# Side-chain replacements in a nanobody against a Vibrio helicase

The target was a superfamily II DNA and RNA helicase from Vibrio, possibly a single domain of it.

Target sequence: MFHLHTTNRLAVTHHHWAHQSESIKRLAGLSDQKQWILFTAECPRPSLDIFSSYNVNCGNMIHLKPSKTLCERAIVEKAIKSRNASAIVASNKISTFDQKVLSDLAAEYGCQVIFIEKGHMHYH

Starting nanobody, numbered sequentially rather than by an antibody scheme: QVQLQESGGGLVQPGGSLRLSCAASGFTFSDHYMSWVRQAPGEGREWVSGINARGDTTDYADSVKGRFTIARDNVKNTLYLLMDSLKSDDTAVYYCAKGPPNFDGLGYEVIGSWGQGTQVTVSS

Predicted complex (target, then binder):
């Protein structure tokens, strides 16, 4: 919640997805497929208002819960191998090397992986 | 545009039964995995049950197995949830959704719904 008297020092975006327009546009085409769009727990919760404004079909979107036993990379691999996702959105904290490995694996299993920055709520 | 209209909710005593319906339009209903999700007060959305396009494979959350039955009518483009032996823990808004299947034990919340949902209240 921000103050009604927010000042210029609080020119902070209130949307975790505000700077991800390229990633959101890619999802619009994928959201018309019969499979799912999965967001890892490390991703911000998708905003229906923002995603709908980019014509993403939000009915196929899910946000994964954190795992106590698996890291994000392992969760992405597991989701790819399920064959139930058309797209998996994960954080860019996964190393560039692992991003390449996961992207190649996703192509083999018929889905795409999109890597995004975490939200910036505390960011000026 | 995809449209889903849920109905059949209401106030019921513990141990009671309800049948939820979801009228679907704006997409080829018979081509899609369909599910019920619910949102209890103060909680995220939780997958309840799913059914494949043909209607011959169903799946249920552990919390509702043996009490709930999912069904579909591909001629009428309608999804059903038959709920028996209702408990106070089943109190929630119930939403019909296009997808998802169970993702091999990964926990998740469904983000999008195309309907307004139907309220089920189980009061003792």
């Amino acid at each position: 919640m921000f103050h009604l008297h927010t000042t210029n020092r609080l020119a902070v975006t209130h949307h975790h997805w505000a700077h991800q327009s390229e990633s959101i546009k890619r999802l619009a085409g994928l959201s018309d497929q019969k499979q799912w769009i999965l967001f890892t727990a490390e991703c911000p919760r998708p905003s229906l208002d923002i995603f709908s404004s980019y014509n993403v079909n939000c009915g196929n979107m899910i946000h994964l819960k954190p795992s106590k036993t698996l890291c994000e990379r392992a969760i992405v691999e597991k989701a790819i191998k399920s064959r139930n996702a058309s797209a998996i959105v994960a954080s860019n904290k996964i190393s560039t090397f692992d991003q390449k490995v996961l992207s190649d694996l996703a192509a083999e299993y018929g889905c795409q992986v999109i890597f995004i920055e975490k939200g910036h709520m505390h960011y000026h | 545009q995809v449209q889903l209209q849920e109905s059949g909710g209401g106030l019921v005593q513990p141990g009671g039964s309800l049948r939820l319906s979801c009228a679907a339009s704006g997409f080829t209903f018979s081509d899609h995995y369909m599910s019920w999700v619910r949102q209890a007060p103060g909680e995220g959305r939780e997958w309840v049950s799913g059914i494949n396009a043909r209607g011959d494979t169903t799946d249920y959350a552990d919390s509702v197995k043996g009490r709930f039955t999912i069904a579909r009518d591909n001629v009428k483009n309608t999804l059903y949830l038959l709920m028996d032996s209702l408990k106070s823990d089943d109190t929630a808004v119930y939403y019909c959704a296009k997808g998802p299947p169970n993702f091999d034990g990964l926990g998740y919340e469904v983000i999008g719904s195309w309907g307004q949902g139907t309220q089920v209240t189980v009061s003792s």

All structures and binding effects were computed, not measured, and may be mistaken.

## Design 1: Gly107Phe + Ile111Leu

In terms of predicted binding, Gly107Phe + Ile111Leu made the binder superior to the starting nanobody, which had no reliable placement on the target. Both replacements lay in CDR3, the third binding loop. Phe107 rested against target Lys65 and formed a main-chain hydrogen bond with it. Leu111 nestled among target Pro46, Met61, Ile62 and His63, pairing its backbone with that of Met61. Their separate contributions were unresolved, and both were carried forward as the working design.

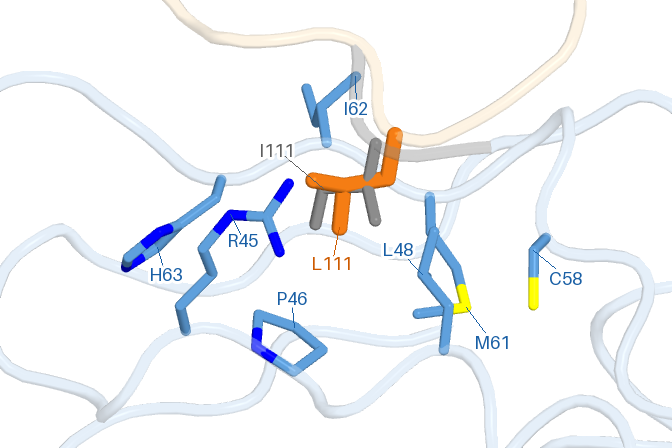
Ile111Leu is shown near target Pro46, Met61, Ile62 and His63, with the old side chain gray, the new one orange and target residues blue. Dashes in these pictures mark polar contacts in a single prediction; the text counts only contacts that most of the models share.

## Design 2: Phe107Asn

With Phe107Asn in CDR3, predicted affinity was lowered relative to the working design. Phe107 had engaged target Lys65 through packing and a backbone bond, whereas the asparagine variant could not be placed with confidence. Asparagine offers the same backbone groups, so the side chain probably mattered, through its bulk or its influence on loop shape.

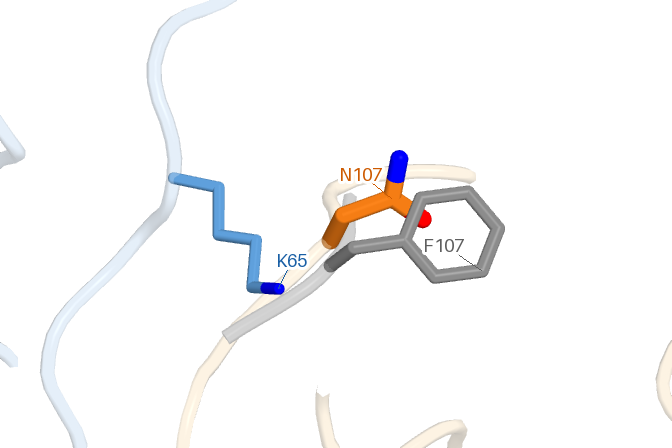
Phe107Asn is shown beside target Lys65.

## Design 3: Gly99Met + Phe103Glu + Glu109Phe

Computed affinity after Gly99Met + Phe103Glu + Glu109Phe, all in CDR3, stood far below that of the working design. Gly99 had only grazed target Trp36, but Phe103 had lain against target Leu38, Ile62, Ala79, Ser82 and Asn84. Glu109 had formed a salt bridge with target Arg45 and a backbone bond with target His63. No dependable complex remained. Placing a charge in a largely nonpolar patch and removing an ion pair were both plausible causes.

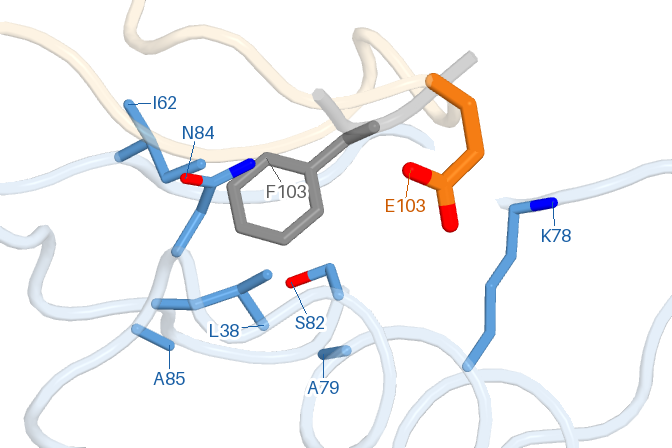
Phe103Glu is laid onto the earlier design's pose among target Leu38, Ile62, Ala79, Ser82 and Asn84.

## Design 4: Asn102Glu

For binding the target, Asn102Glu was predicted to leave the binder on par with the working design. In CDR3, Asn102 had brushed target Ser82 and Asn84. Glu102 hydrogen-bonded through its backbone to Asn84, and binder Ser113 gained a bond to the backbone of target Gly59. These additions brought no clear benefit, and the replacement was not kept.

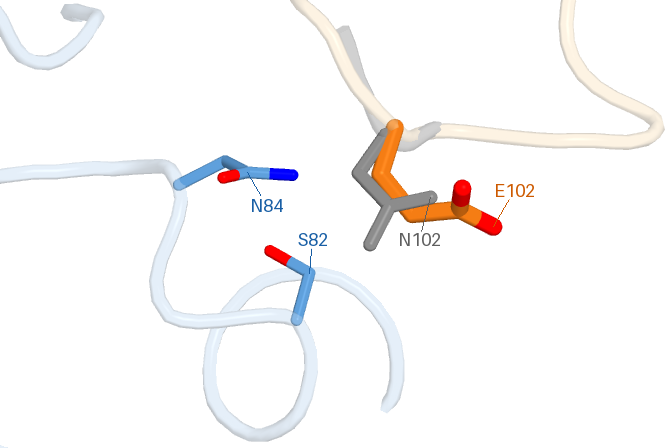
Asn102Glu is shown with target Ser82 and Asn84.

## Design 5: Val110Asn

Val110Asn lowered the modelled affinity relative to the working design. This CDR3 valine had leaned on target Ile62, while asparagine only skimmed target Trp36, Met61 and Ile62. Binder Phe103 also lost its packing against target Asn84. A polar amide probably suited these nonpolar neighbours poorly, since it would shed water without gaining a hydrogen bond.

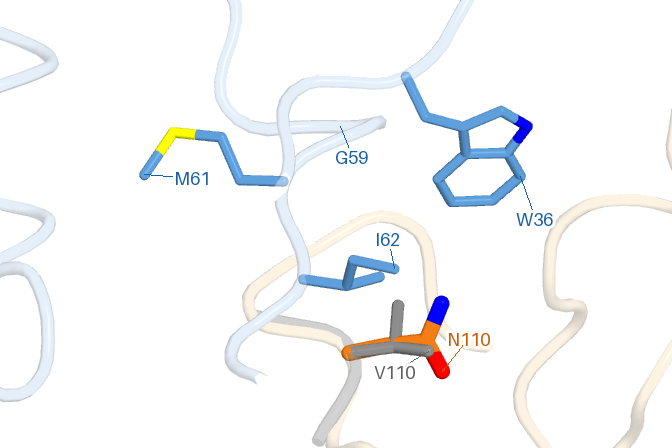
Val110Asn is shown near target Trp36, Met61 and Ile62.

## Design 6: Pro101Phe

Predicted affinity after Pro101Phe stood below that of the working design. The CDR3 proline had made only glancing contact with target Trp36 and Asn84, yet the variant had no convincing bound position. Proline restricts the backbone and may have helped shape the loop, or the larger ring may have lacked room.

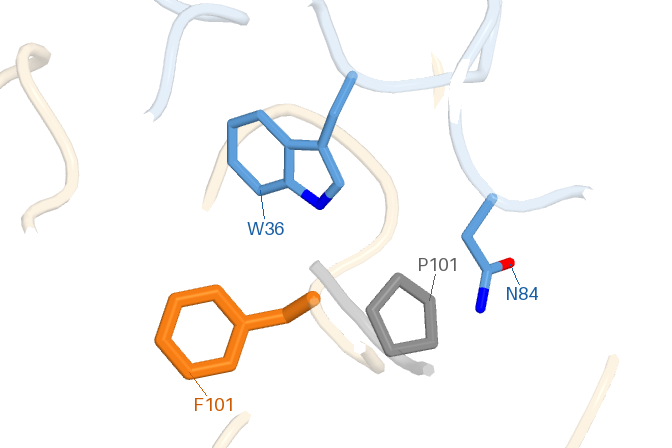
Pro101Phe is shown with target Trp36 and Asn84.

## Design 7: Lys98Phe + Glu109Ala

In computed binding, Lys98Phe + Glu109Ala made the binder far inferior to the working design. Lys98, at the base of CDR3, had scarcely reached target Trp36, whereas Glu109 had engaged target Arg45 and His63. The binder's placement became uncertain. Alanine could not preserve the salt bridge to Arg45, a likely cost, although Lys98Phe might also have disturbed the loop.

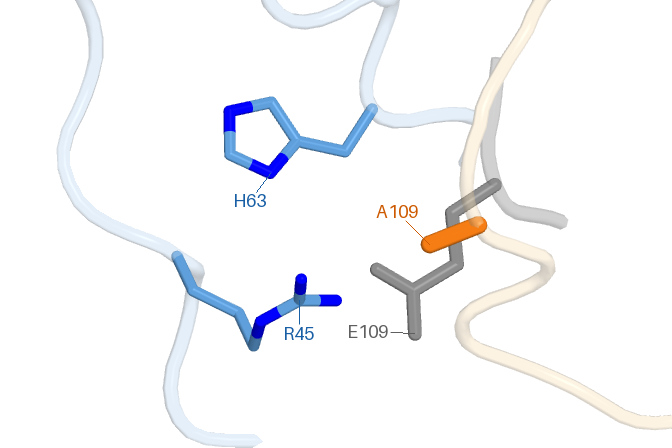
Glu109Ala is shown with target Arg45 and His63.

## Design 8: Val110Phe + Ser113Asn

With Val110Phe + Ser113Asn in CDR3, expected affinity was sharply lowered from that of the working design. Val110 had sat against target Ile62, and Ser113 had lightly touched target Gly59. No reliable arrangement emerged once both were enlarged. Crowding around the backbone bonds made by binder Glu109 and Leu111 was a possible explanation, but neither replacement was tested alone.

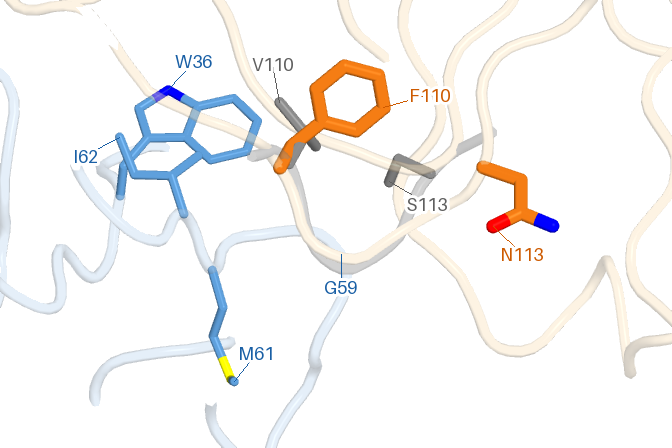
Val110Phe + Ser113Asn is shown near target Trp36, Gly59, Met61 and Ile62.

## Design 9: Gly99Trp + Tyr108Thr + Gly112Thr

Modelled affinity after Gly99Trp + Tyr108Thr + Gly112Thr fell far below that of the working design. Within CDR3, Tyr108 had covered Ile62 and Leu64 on a target strand. Gly99 had lain just within reach of target Trp36, and Gly112 of target Cys58, Gly59 and Met61. The variant lacked a well-defined complex. Threonine may have been too small to stand in for the tyrosine ring, and replacing two glycines may have strained the loop.

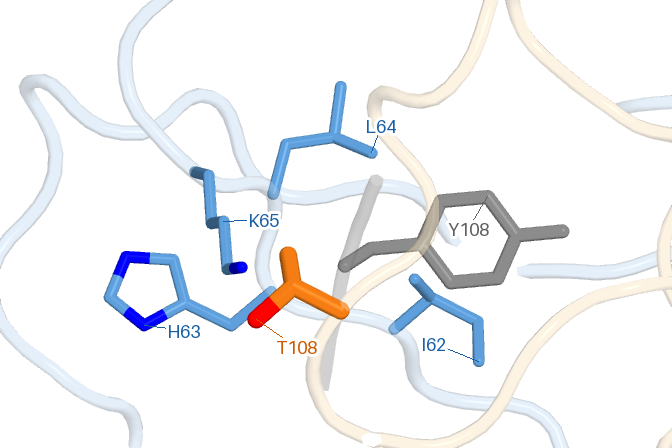
Tyr108Thr is shown along target Ile62, His63, Leu64 and Lys65.

## Design 10: Leu106Asp + Tyr108Trp + Gly112Asp

As a predicted binder, the Leu106Asp + Tyr108Trp + Gly112Asp variant was far inferior to the working design. Leu106 had packed against target Leu64 and the helix residues Ile75 and Lys78. Tyr108 had shared Leu64, and Gly112 had made marginal contact around target Gly59. With all three CDR3 positions changed, no trustworthy placement was found. Aspartate at 106 probably sacrificed nonpolar packing, though the bulkier ring and second charge could also have contributed.

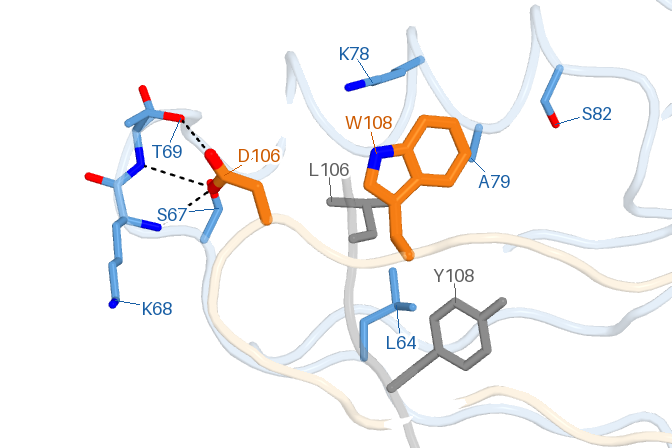
Leu106Asp + Tyr108Trp is shown near target Leu64, Lys68, Lys78 and Ala79.

## Design 11: Asn102Gly

Asn102Gly raised the predicted affinity relative to the working design and was carried forward. Asparagine had grazed target Ser82 and Asn84, and glycine kept only a faint contact with Asn84. Binder Ser113 gained a hydrogen bond to the backbone of target Gly59, but that bond had also appeared with Asn102Glu, without benefit. The contacts therefore did not explain the gain, which may have come from an easier turn in CDR3.

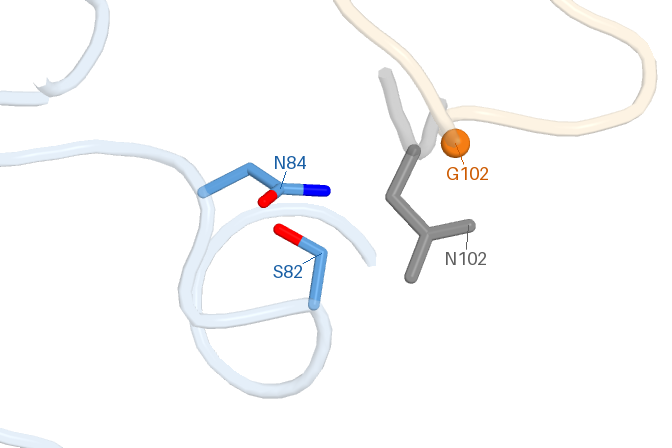
Asn102Gly is shown with target Ser82 and Asn84.

## Design 12: Pro100Trp

Computed affinity after Pro100Trp stood below that of the working design. The CDR3 proline had fitted against target Trp36 and Ile62, whereas tryptophan made a backbone hydrogen bond to target Asn84. Binder Leu111 gained packing with target Arg45, but framework Trp47 lost its contact with target Lys65, and the Ser113 bond to target Gly59 disappeared. The compact proline apparently suited this nonpolar surface better.

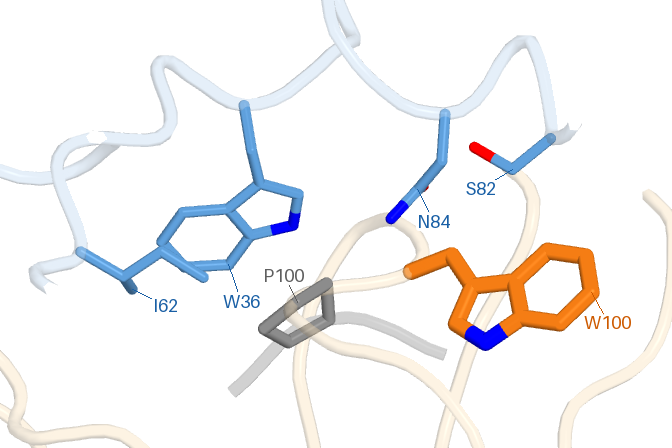
Pro100Trp is shown near target Trp36, Ile62, Ser82 and Asn84.

## Design 13: Gly99Arg

In terms of modelled binding, Gly99Arg in CDR3 made the binder inferior to the working design. Like glycine, arginine hardly touched target Trp36. Binder Gly112 gained a main-chain bond with target Cys58, while binder Trp47 no longer rested on target Lys65. The long, charged side chain found no partner and may have shifted the loop.

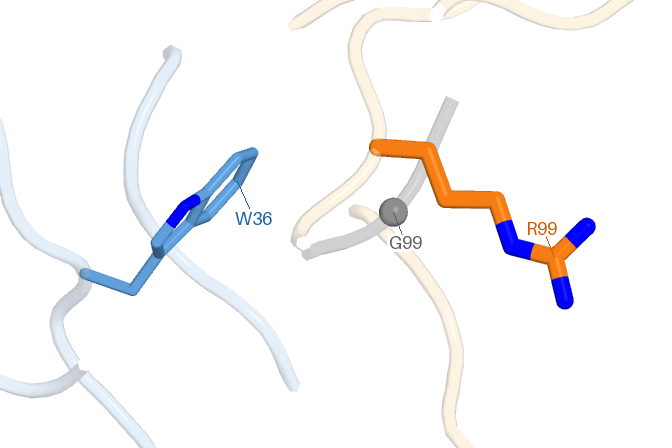
Gly99Arg is shown beside target Trp36.

## Design 14: Val110Gly

With Val110Gly, expected affinity was raised over that of the working design, and the replacement was kept. Glycine gave up the packing against target Ile62 and merely brushed target Met61. Binder Pro100 left Ile62 for target Lys34 and Gln35 and gained a backbone hydrogen bond to target Trp36. Binder Trp47 and Phe107 both stopped packing against target Lys65. The benefit thus seemed to come from a repositioned CDR3.

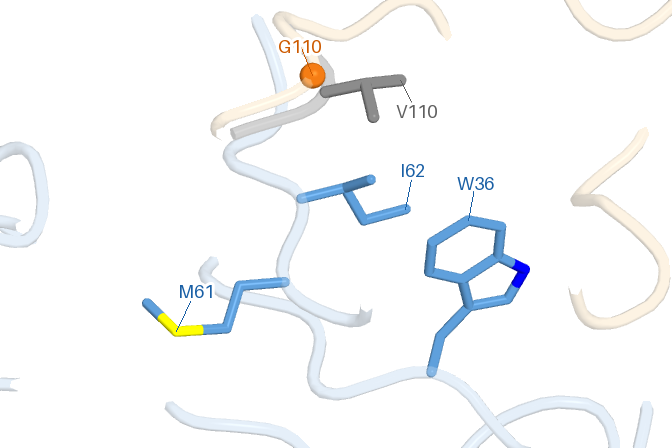
Val110Gly is shown near target Trp36, Met61 and Ile62.

## Design 15: Thr57Glu + Phe103Leu

Predicted affinity after Thr57Glu + Phe103Leu stood below that of the working design. Position 57, in CDR2, made no persistent target contact with either side chain. Phe103 had spanned target Trp36, Leu38, Ile62, Ala79, Ser82, Asn84 and Ala85, of which leucine retained only Leu38 and Ala79. Binder Pro100 traded its new contacts for target Ile62 again, and binder Trp47 and Phe107 regained their packing with target Lys65. Poorer filling of the patch around position 103 was the likeliest cost.

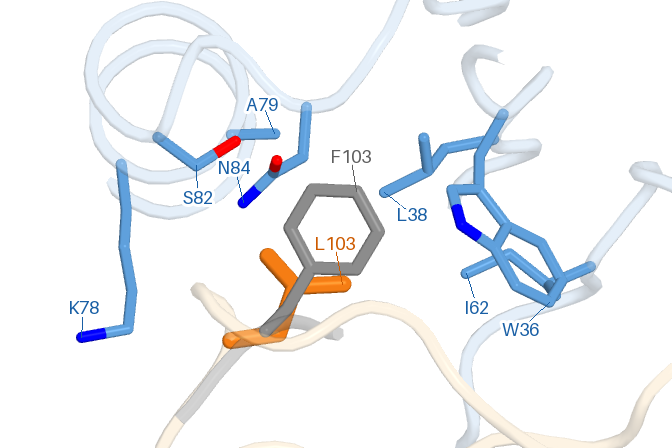
Phe103Leu is shown among target Trp36, Leu38, Ile62, Ala79 and Ser82.

## Design 16: Phe103Leu

For binding the target, Phe103Leu alone was predicted to make the binder far inferior to the working design. Leucine kept only target Ala79 from the ring's broad footprint, and binder Leu106 lost its packing against target Leu64. This supported a substantial role for the ring in this loop. Comparison with design 15 suggested that Thr57Glu had softened the loss, although no direct contact explained how.

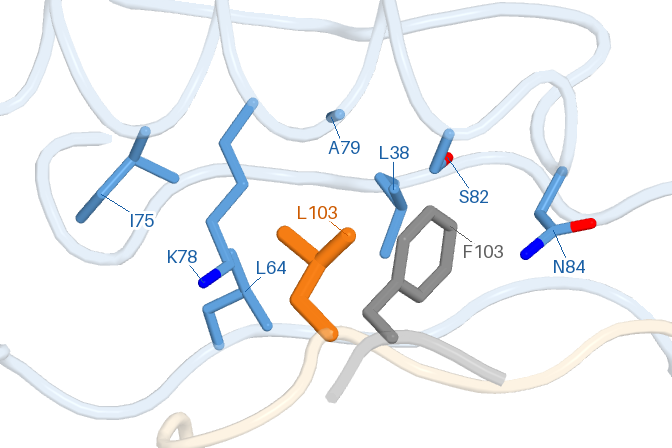
Phe103Leu is shown with target Leu38, Leu64, Ile75, Lys78 and Ala79.

## Design 17: Thr57Glu + Phe103Leu + Gly110Pro

Thr57Glu + Phe103Leu + Gly110Pro raised the computed affinity relative to the working design, and all three replacements were kept. Glu57 had no lasting target contact, and Leu103 again held only target Leu38 and Ala79. Pro110 lightly touched target Met61, as glycine had, and also Ile62. Binder Pro100 returned to Ile62, giving up target Lys34, Gln35 and the bond to Trp36. In the framework, Trp47 regained target Lys65, and binder Arg45 approached the like-charged target Arg45.

Only Gly110Pro distinguished this variant from design 15, so proline accounted for the reversal in this background. Its sparse contacts suggested that it acted by holding CDR3 in a suitable shape.

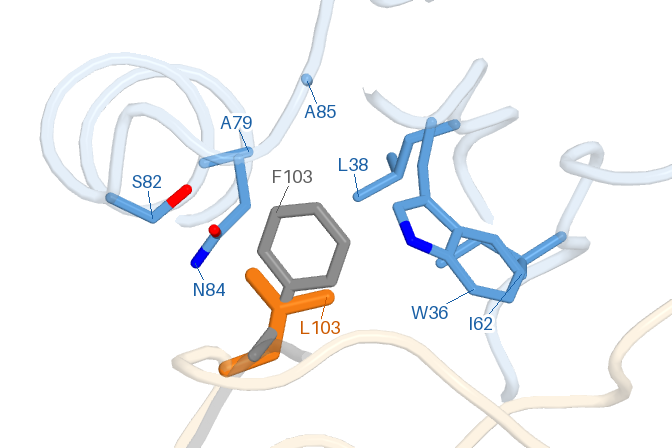
Phe103Leu is shown among target Trp36, Leu38, Ile62, Ala79 and Ala85.

## The resulting binder

Design 17 was the best overall and was predicted to bind far better than the starting nanobody. It carried Thr57Glu + Asn102Gly + Phe103Leu + Gly107Phe + Val110Pro + Ile111Leu.

Final sequence: QVQLQESGGGLVQPGGSLRLSCAASGFTFSDHYMSWVRQAPGEGREWVSGINARGDETDYADSVKGRFTIARDNVKNTLYLLMDSLKSDDTAVYYCAKGPPGLDGLFYEPLGSWGQGTQVTVSS

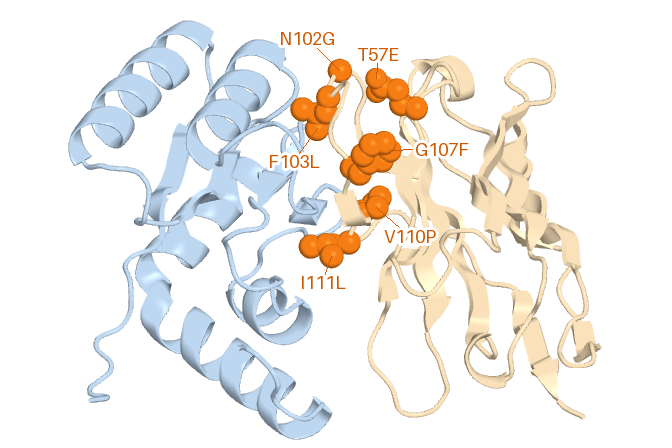
The whole final complex is shown with the target pale blue, the binder pale orange and side chains that differ from the start as orange spheres.

## What the predictions favored

The predictions favored a CDR3 running alongside target Met61 to Lys65, secured by backbone hydrogen bonds from binder Phe107, Glu109 and Leu111. Phenylalanine was preferred to asparagine at 107, and an acidic side chain at 109 complemented target Arg45. Nonpolar packing came from binder Pro100 on target Trp36 and Ile62, Leu106 on target Ile75 and Lys78, Tyr108 on target Ile62 and Leu64, and Leu111 around target Pro46 and Met61. Positions 106, 108, 109 and 111 were changed only in combinations, so their individual needs remained inferred.

Binder position 103 suited a hydrophobic side chain facing target Leu38 and Ala79. Phenylalanine outperformed leucine in the direct comparison, and leucine was part of a gain only alongside Glu57 and Pro110. Loop shape also appeared important, with proline favored at 100 and 101, glycine at 99 and 102, and proline or glycine at 110. The predictions disfavored bulky replacements at 99 to 101, asparagine at 110, and combinations that put acidic residues at 103 or 106 or removed the salt bridge at 109.